Reshaping a minibinder for a bacterial cupin

An aspartate, set in a loop just past the end of a strand, stands out among the threonines and glycines of this site. The target is a bacterial quercetin dioxygenase-like cupin family protein, and the binder has 70 residues. All structures and binding effects here are computed, and none is measured.

Target sequence: MKQFTATAIALALFASTSAHAETSQFSQGGSRPSMKGPEATFTGLVAIDPLYSDNEHTSHTGGHVTFDPGARSAWHTHPAGQILIVTSGTGWVQEEGAEKRVMRPGDVIWCPPDVKHWHGATATTGVGHIAITNMKDGKNVSWMEKVSDEQYLD

Starting binder: MVEIIGFIRIMPYSLDDGSLYVFYYVLYKYNGEYHKRFIVEQQVKPGEKPLDDKELLKLAKKKIKEALKQ

Structure prediction before any mutation:
């Protein structure tokens, strides 16, 4: 009994738990609530559409961010970096001490760990991009000061 | 109750004749949640103006009503 019964009980419990962990997940487009970019960390109107969260197998989050013309993030860093994939419109990205760069659909930007930067729309065009942001110790961003109009237009 | 937060305008490309395409989205709040929804695209020919907020408001209300029927 002990060998067979314990094995059968353990296998049944194990099968129950493993079925939970191994099923694919499908999240239909449009089914997830949006977020408004907080005024503390964004200038102008910004919509954030969560795509996915980190899980036991991955350590990154995904979101789609849409900026109205003139809208942009505050200066910030990512402890484990971030990938931006531009999907629509035209935007700007700048790391501290460097010249501002234009980003267009199809462009991919790697933002290295702890490099201070900002990104957003141009003054005349909105932009949309995916942000894939790596997690480190439960964190993925450190927000800093807002980008002033003078810095933004420079 | 629906609270319209604002509109987002994206110009993904221009055409050979100088026209601009503009995609318009509304950001609204309903039952404590934010929602972004596509309203309309517009081909803005040279000399034409983009849709103004009054026109966008009308179109957005229609789109939101349709979304809430689900």
């Amino acid at each position: 009994m002990k060998q067979f019964t314990a094995t059968a009980i353990a296998l049944a419990l194990f099968a129950s738990t493993s079925a939970h962990a191994e099923t694919s997940q499908f999240s239909q487009g449009g089914s997830r609530p949006s977020m408004k970019g907080p005024e503390a960390t964004f200038t102008g109107l910004v919509a954030i559409d969560p795509l996915y969260s980190d899980n036991e197998h991955t350590s990154h989050t995904g979101g789609h961010v849409t900026f109205d013309p003139g809208a942009r993030s505050a200066w910030h860093t990512h402890p484990a970096g971030q990938i931006l994939i531009v999907t629509s419109g035209t935007g700007w990205v700048q790391e501290e001490g460097a010249e501002k760069r234009v980003m267009r659909p199809g462009d991919v930007i790697w933002c290295p760990p702890d490099v201070k930067h900002w990104h957003g729309a141009t003054a005349t065009t909105g932009v949309g991009h995916i942000a894939i942001t790596n997690m480190k110790d439960g964190k993925n961003v450190s927000w800093m000061e807002k980008v002033s109009d003078e810095q933004y237009l420079d | 109750m629906v609270e319209i937060i604002g509109f987002i305008r994206i110009m993904p490309y221009s055409l050979d004749d100088g026209s601009l395409y503009v995609f318009y989205y509304v950001l609204y709040k309903y039952n404590g949640e934010y929602h972004k929804r596509f309203i309309v695209e517009q081909q803005v020919k040279p000399g034409e103006k983009p849709l103004d907020d009054k026109e966008l408001l009308k179109l957005a209300k229609k789109k939101i009503k349709e979304a809430l029927k689900q």

Each trial is compared with the parent sequence, the best design so far. Mutations are always in the binder, and the residues they touch are the target's.

What do F7V and I10K do together? In the binder's first strand, F7 grazes L45 and D68, while I10 packs against T66, S88 and G126. The pair is predicted to be harmful, and no reliable pose emerges. A charge may suit this uncharged patch poorly, though either mutation could be responsible.

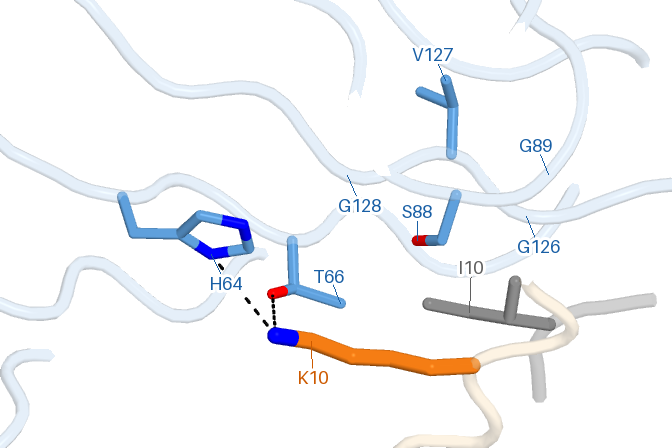
I10K near target T66, S88 and G126, with the old side chain gray, the new one orange and target residues blue. Only one of the repeated predictions is pictured each time, with dashes for its possible hydrogen bonds; the text follows the consensus of the predictions, so the two can differ.

Does F7Y, adding a hydroxyl to the ring that brushes L45 and D68, matter? It is predicted to be harmless. Tyrosine makes the same faint contacts, and the parent stays.

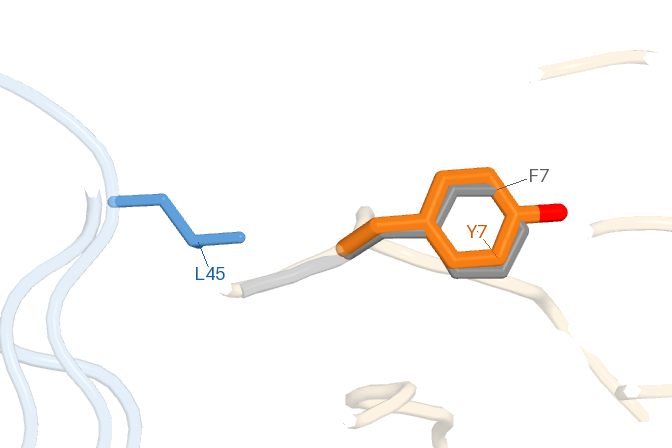
F7Y beside target L45.

How do L27A and E33K fare? L27, in the second strand, rests on target K36, and E33, in the third, on target P33. Computed binding goes down, with no dependable pose. Lost packing or the reversed charge could explain it.

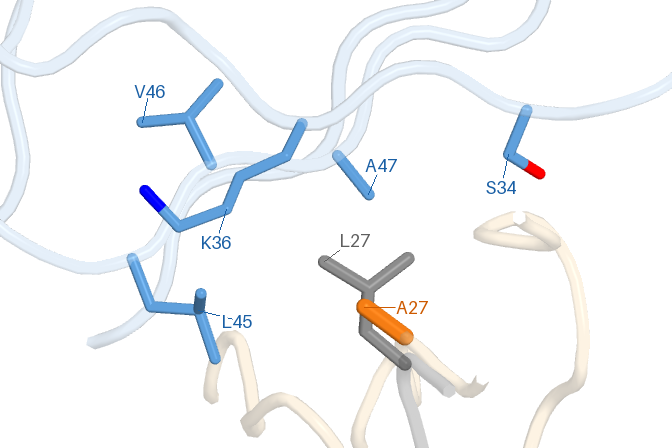
L27A near target K36 and L45, laid onto the parent's pose.

What if F7S removes the ring beside L45 and D68? Predicted affinity is about unchanged, so the parent stays. Serine still skims both residues, and binder M11 gains a backbone hydrogen bond to T125. The ring appears dispensable.

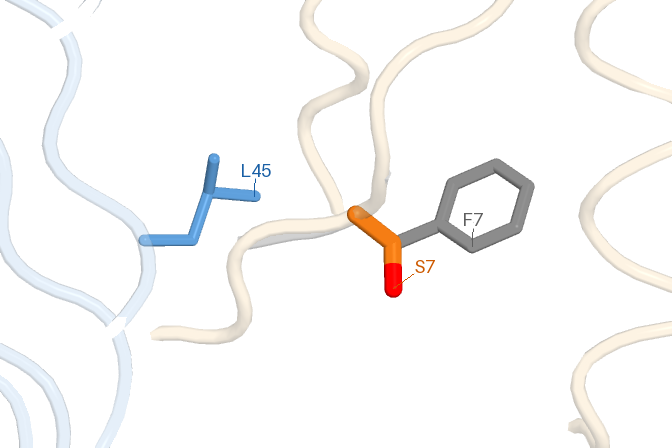
F7S beside target L45.

What follows from M11I, where methionine packs on T125? The modelled interaction gets much stronger, and this becomes the parent. I11 keeps the packing and adds a backbone hydrogen bond to T125, while binder R9 now leans on P69. Branched at its beta carbon, isoleucine favors strands and may steady this one.

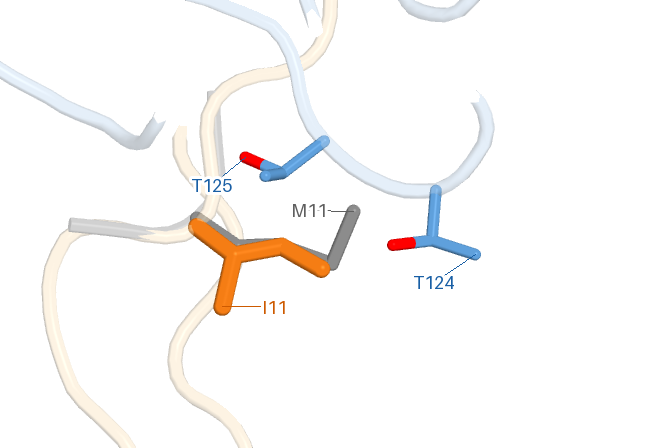
M11I beside target T124 and T125.

What about I10V, trimming the side chain that lies on T66, S88 and G126? Computed binding goes down sharply. Valine keeps only S88, and binder I8 and L27 lose contact with T66 and A47 respectively. One carbon fewer seems to loosen the surrounding packing.

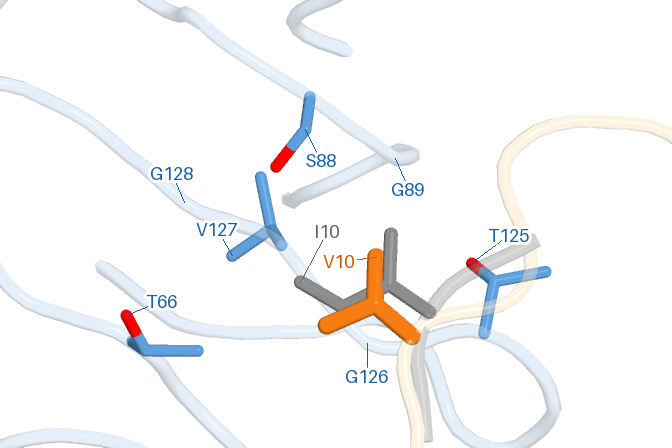
I10V among target T66, S88 and G126.

What is the effect of I5K with F7L? I5 packs on target K36, and F7 lightly touches L45 and D68. Predicted affinity is much lower, and the pose is uncertain. Since position 7 tolerates tyrosine and serine, suspicion falls on placing lysine beside a target lysine.

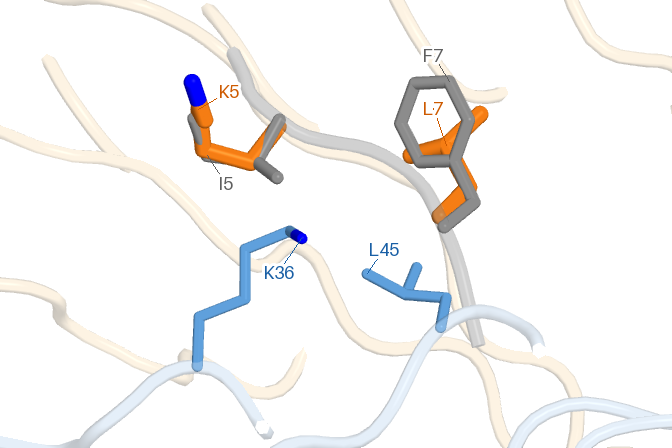
I5K and F7L near target K36 and L45.

How does I8L compare with the isoleucine lying on L45, T66 and D68? The modelled interaction holds about level, and the parent stays. Leucine also reaches A47 and F67, and binder I10 meets V127, but I11 loses its hydrogen bond to T125. These changes may cancel.

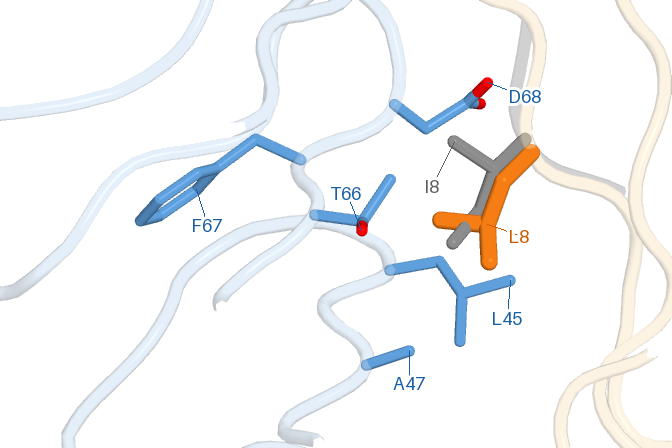
I8L among target L45, A47, T66, F67 and D68.

What happens with R9N and I10F? R9 forms a salt bridge with D68, packs on P69 and hydrogen-bonds through its backbone to D68 and G126. I10 sits on T66, S88 and G126. The pair is predicted to be very harmful, leaving no trustworthy pose. Asparagine cannot form the salt bridge and phenylalanine may crowd the patch, but their effects cannot be separated.

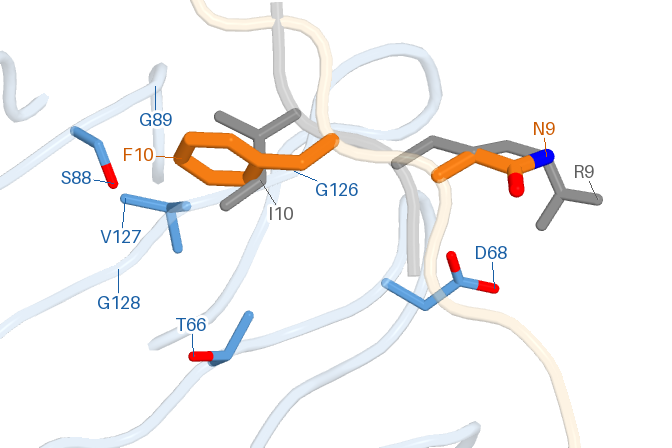
R9N and I10F near target T66, D68, S88 and G126.

And I8L combined with I11R? I8 rests on L45, T66 and D68, and I11 packs and hydrogen-bonds with T125. Computed binding goes far down. L8 keeps those contacts, while R11 still packs on T125 but bonds to the T124 backbone instead. I8L alone is neutral, which points to arginine, perhaps because it holds the strand less firmly.

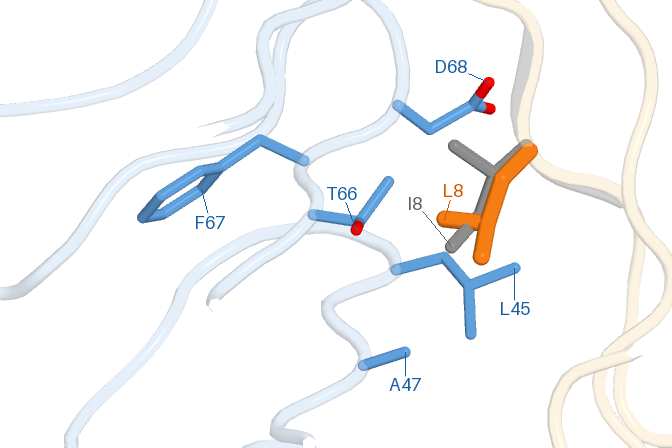
I8L beside target L45, T66 and D68.

How does I8W fare in isoleucine's place on L45, T66 and D68? The modelled interaction gets much weaker, and no convincing pose is found. Leucine fits here, so tryptophan is probably too bulky.

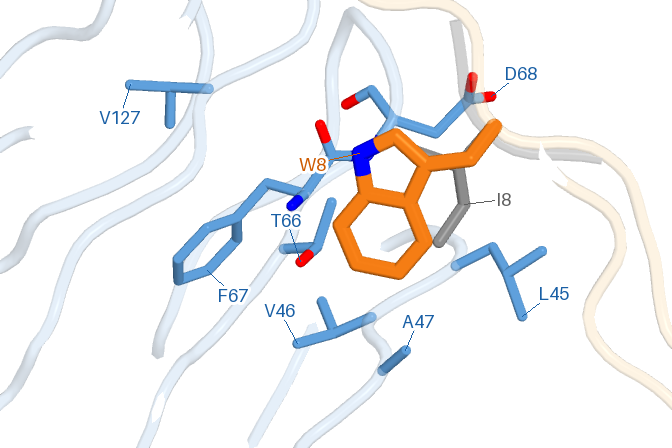
I8W near target L45, T66 and D68, laid onto the parent's pose.

What does P12Y do where proline only brushes G89? It is predicted to be helpful and joins the parent sequence. Tyrosine packs on G89 and hydrogen-bonds to its backbone, while binder I10 trades T66 for V127. Glycine, lacking a side chain, likely leaves its backbone accessible to the longer residue.

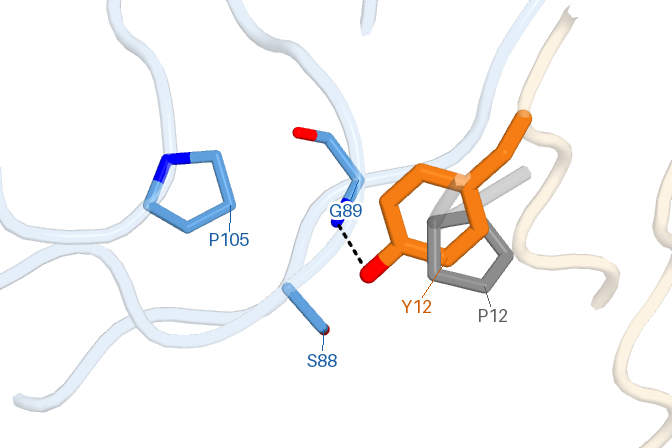
P12Y near target S88, G89 and P105.

Does I5L alter things where isoleucine packs on target K36? Predicted affinity is lower. Leucine merely grazes K36 and L45, although binder L27 gains contact with L45. Shape seems to matter here as well as hydrophobicity.

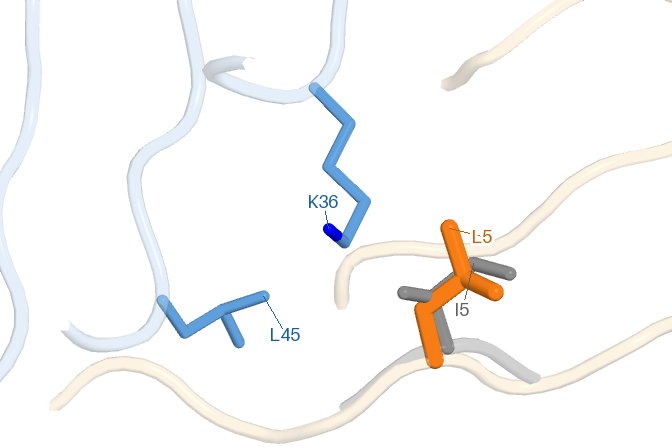
I5L beside target K36 and L45.

What about I10T, at the isoleucine now resting on S88, G126 and V127? Computed binding goes down steeply, without a credible pose. Threonine keeps the branching but is smaller and polar, so it probably fills the patch poorly.

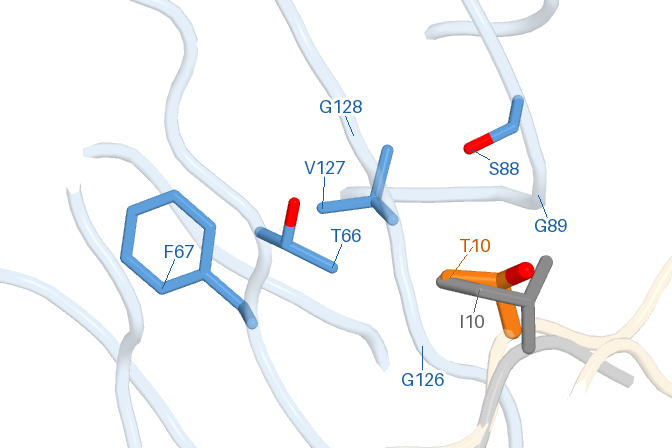
I10T among target S88, G126 and V127.

How do I11Y and K36L act together? I11 packs on T125. Binder K36, in the third strand, forms a salt bridge with D49, hydrogen-bonds to T66, packs on A47 and bonds through its backbone to S34. The modelled interaction gets weaker. Y11 packs and bonds with T125 and reaches P69, which binder R9 releases. L36 retains only S34 and A47. Losing the lysine's polar contacts is a plausible cause, though it is not tested alone.

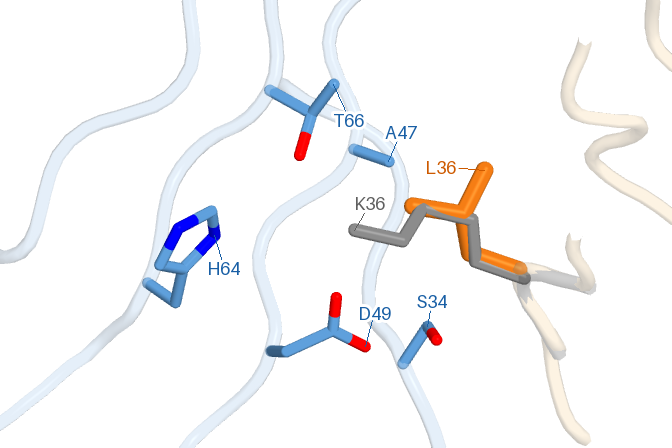
K36L near target S34, A47, D49 and T66.

What comes of E41K and L51Y, in the third strand and a loop, where neither old residue steadily touches the target? Predicted affinity is higher, and both are carried forward. The new residues make no steady contact either, so contacts do not explain the gain, and neither mutation can take sole credit.

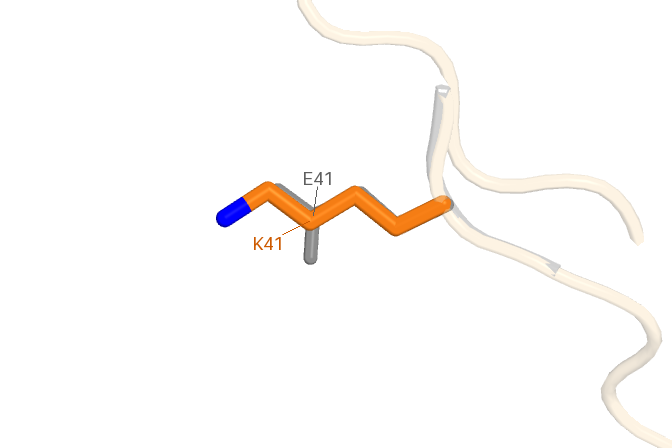
E41K, with no target residue close enough to draw.

What does I10V do alongside Q43H? I10 packs on S88, G126 and V127, while Q43, in the third strand, has no lasting target contact. Computed binding stays about the same, and the parent is kept. Valine holds only S88, H43 makes no steady contact, and binder R9 leaves P69. However, binder I8 reaches V46, and binder I11 and Y13 bond to the backbones of T125 and T124, possibly compensating.

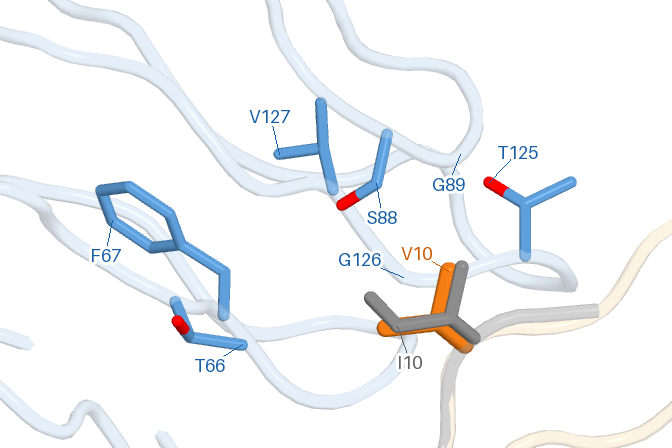
I10V near target S88, T125, G126 and V127.

How does I10V alone fare in this parent, at the same contacts with S88, G126 and V127? It is predicted to be harmful. Valine loses V127, although binder Y12 gains S88. The shorter side chain again seems to underfill the patch, which suggests that Q43H offsets the cost indirectly.

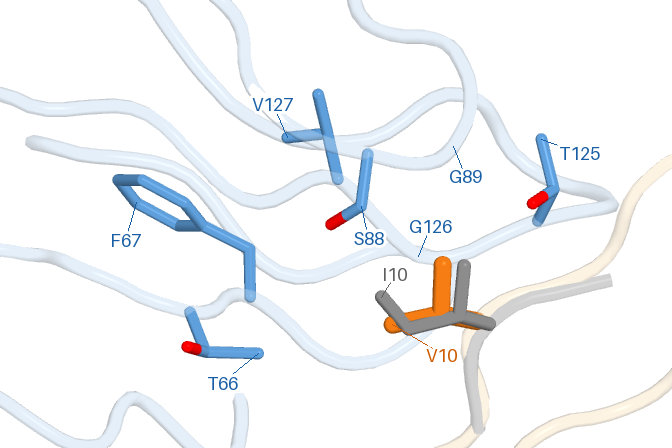
I10V among target S88, G126 and V127.

The best design carries M11I, P12Y, E41K and L51Y. Its predicted binding is far stronger than the starting binder's, and its interface is modelled with confidence.

Final binder: MVEIIGFIRIIYYSLDDGSLYVFYYVLYKYNGEYHKRFIVKQQVKPGEKPYDDKELLKLAKKKIKEALKQ

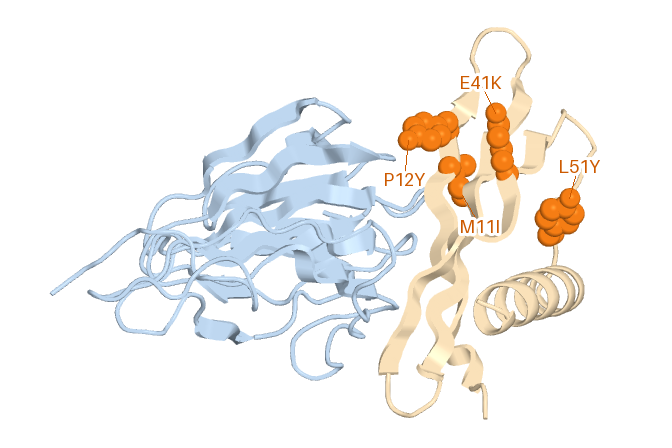
The final complex, with the target pale blue, the binder pale orange and side chains that differ from the start as orange spheres.

The predictions favor a first strand that hydrogen-bonds through its backbone to target D68, T125 and G126 and presents closely fitting side chains. That means isoleucine at binder position 5 against target K36, isoleucine or leucine at 8 over L45 and T66, isoleucine at 10 on S88, G126 and V127, isoleucine at 11 on T125, and tyrosine at 12 reaching G89. Position 7 is permissive.

The favored design also keeps binder R9 paired with target D68, binder K36 with target D49, and binder L27, E33 and Y34 along the target loop from P33 to K36. Support here is less direct, since these change only in pairs or, for Y34, not at all. The predictions argue against tryptophan at 8, leucine at 5 and smaller or polar residues at 10, and more tentatively against positive charges at 5, 10 and 11.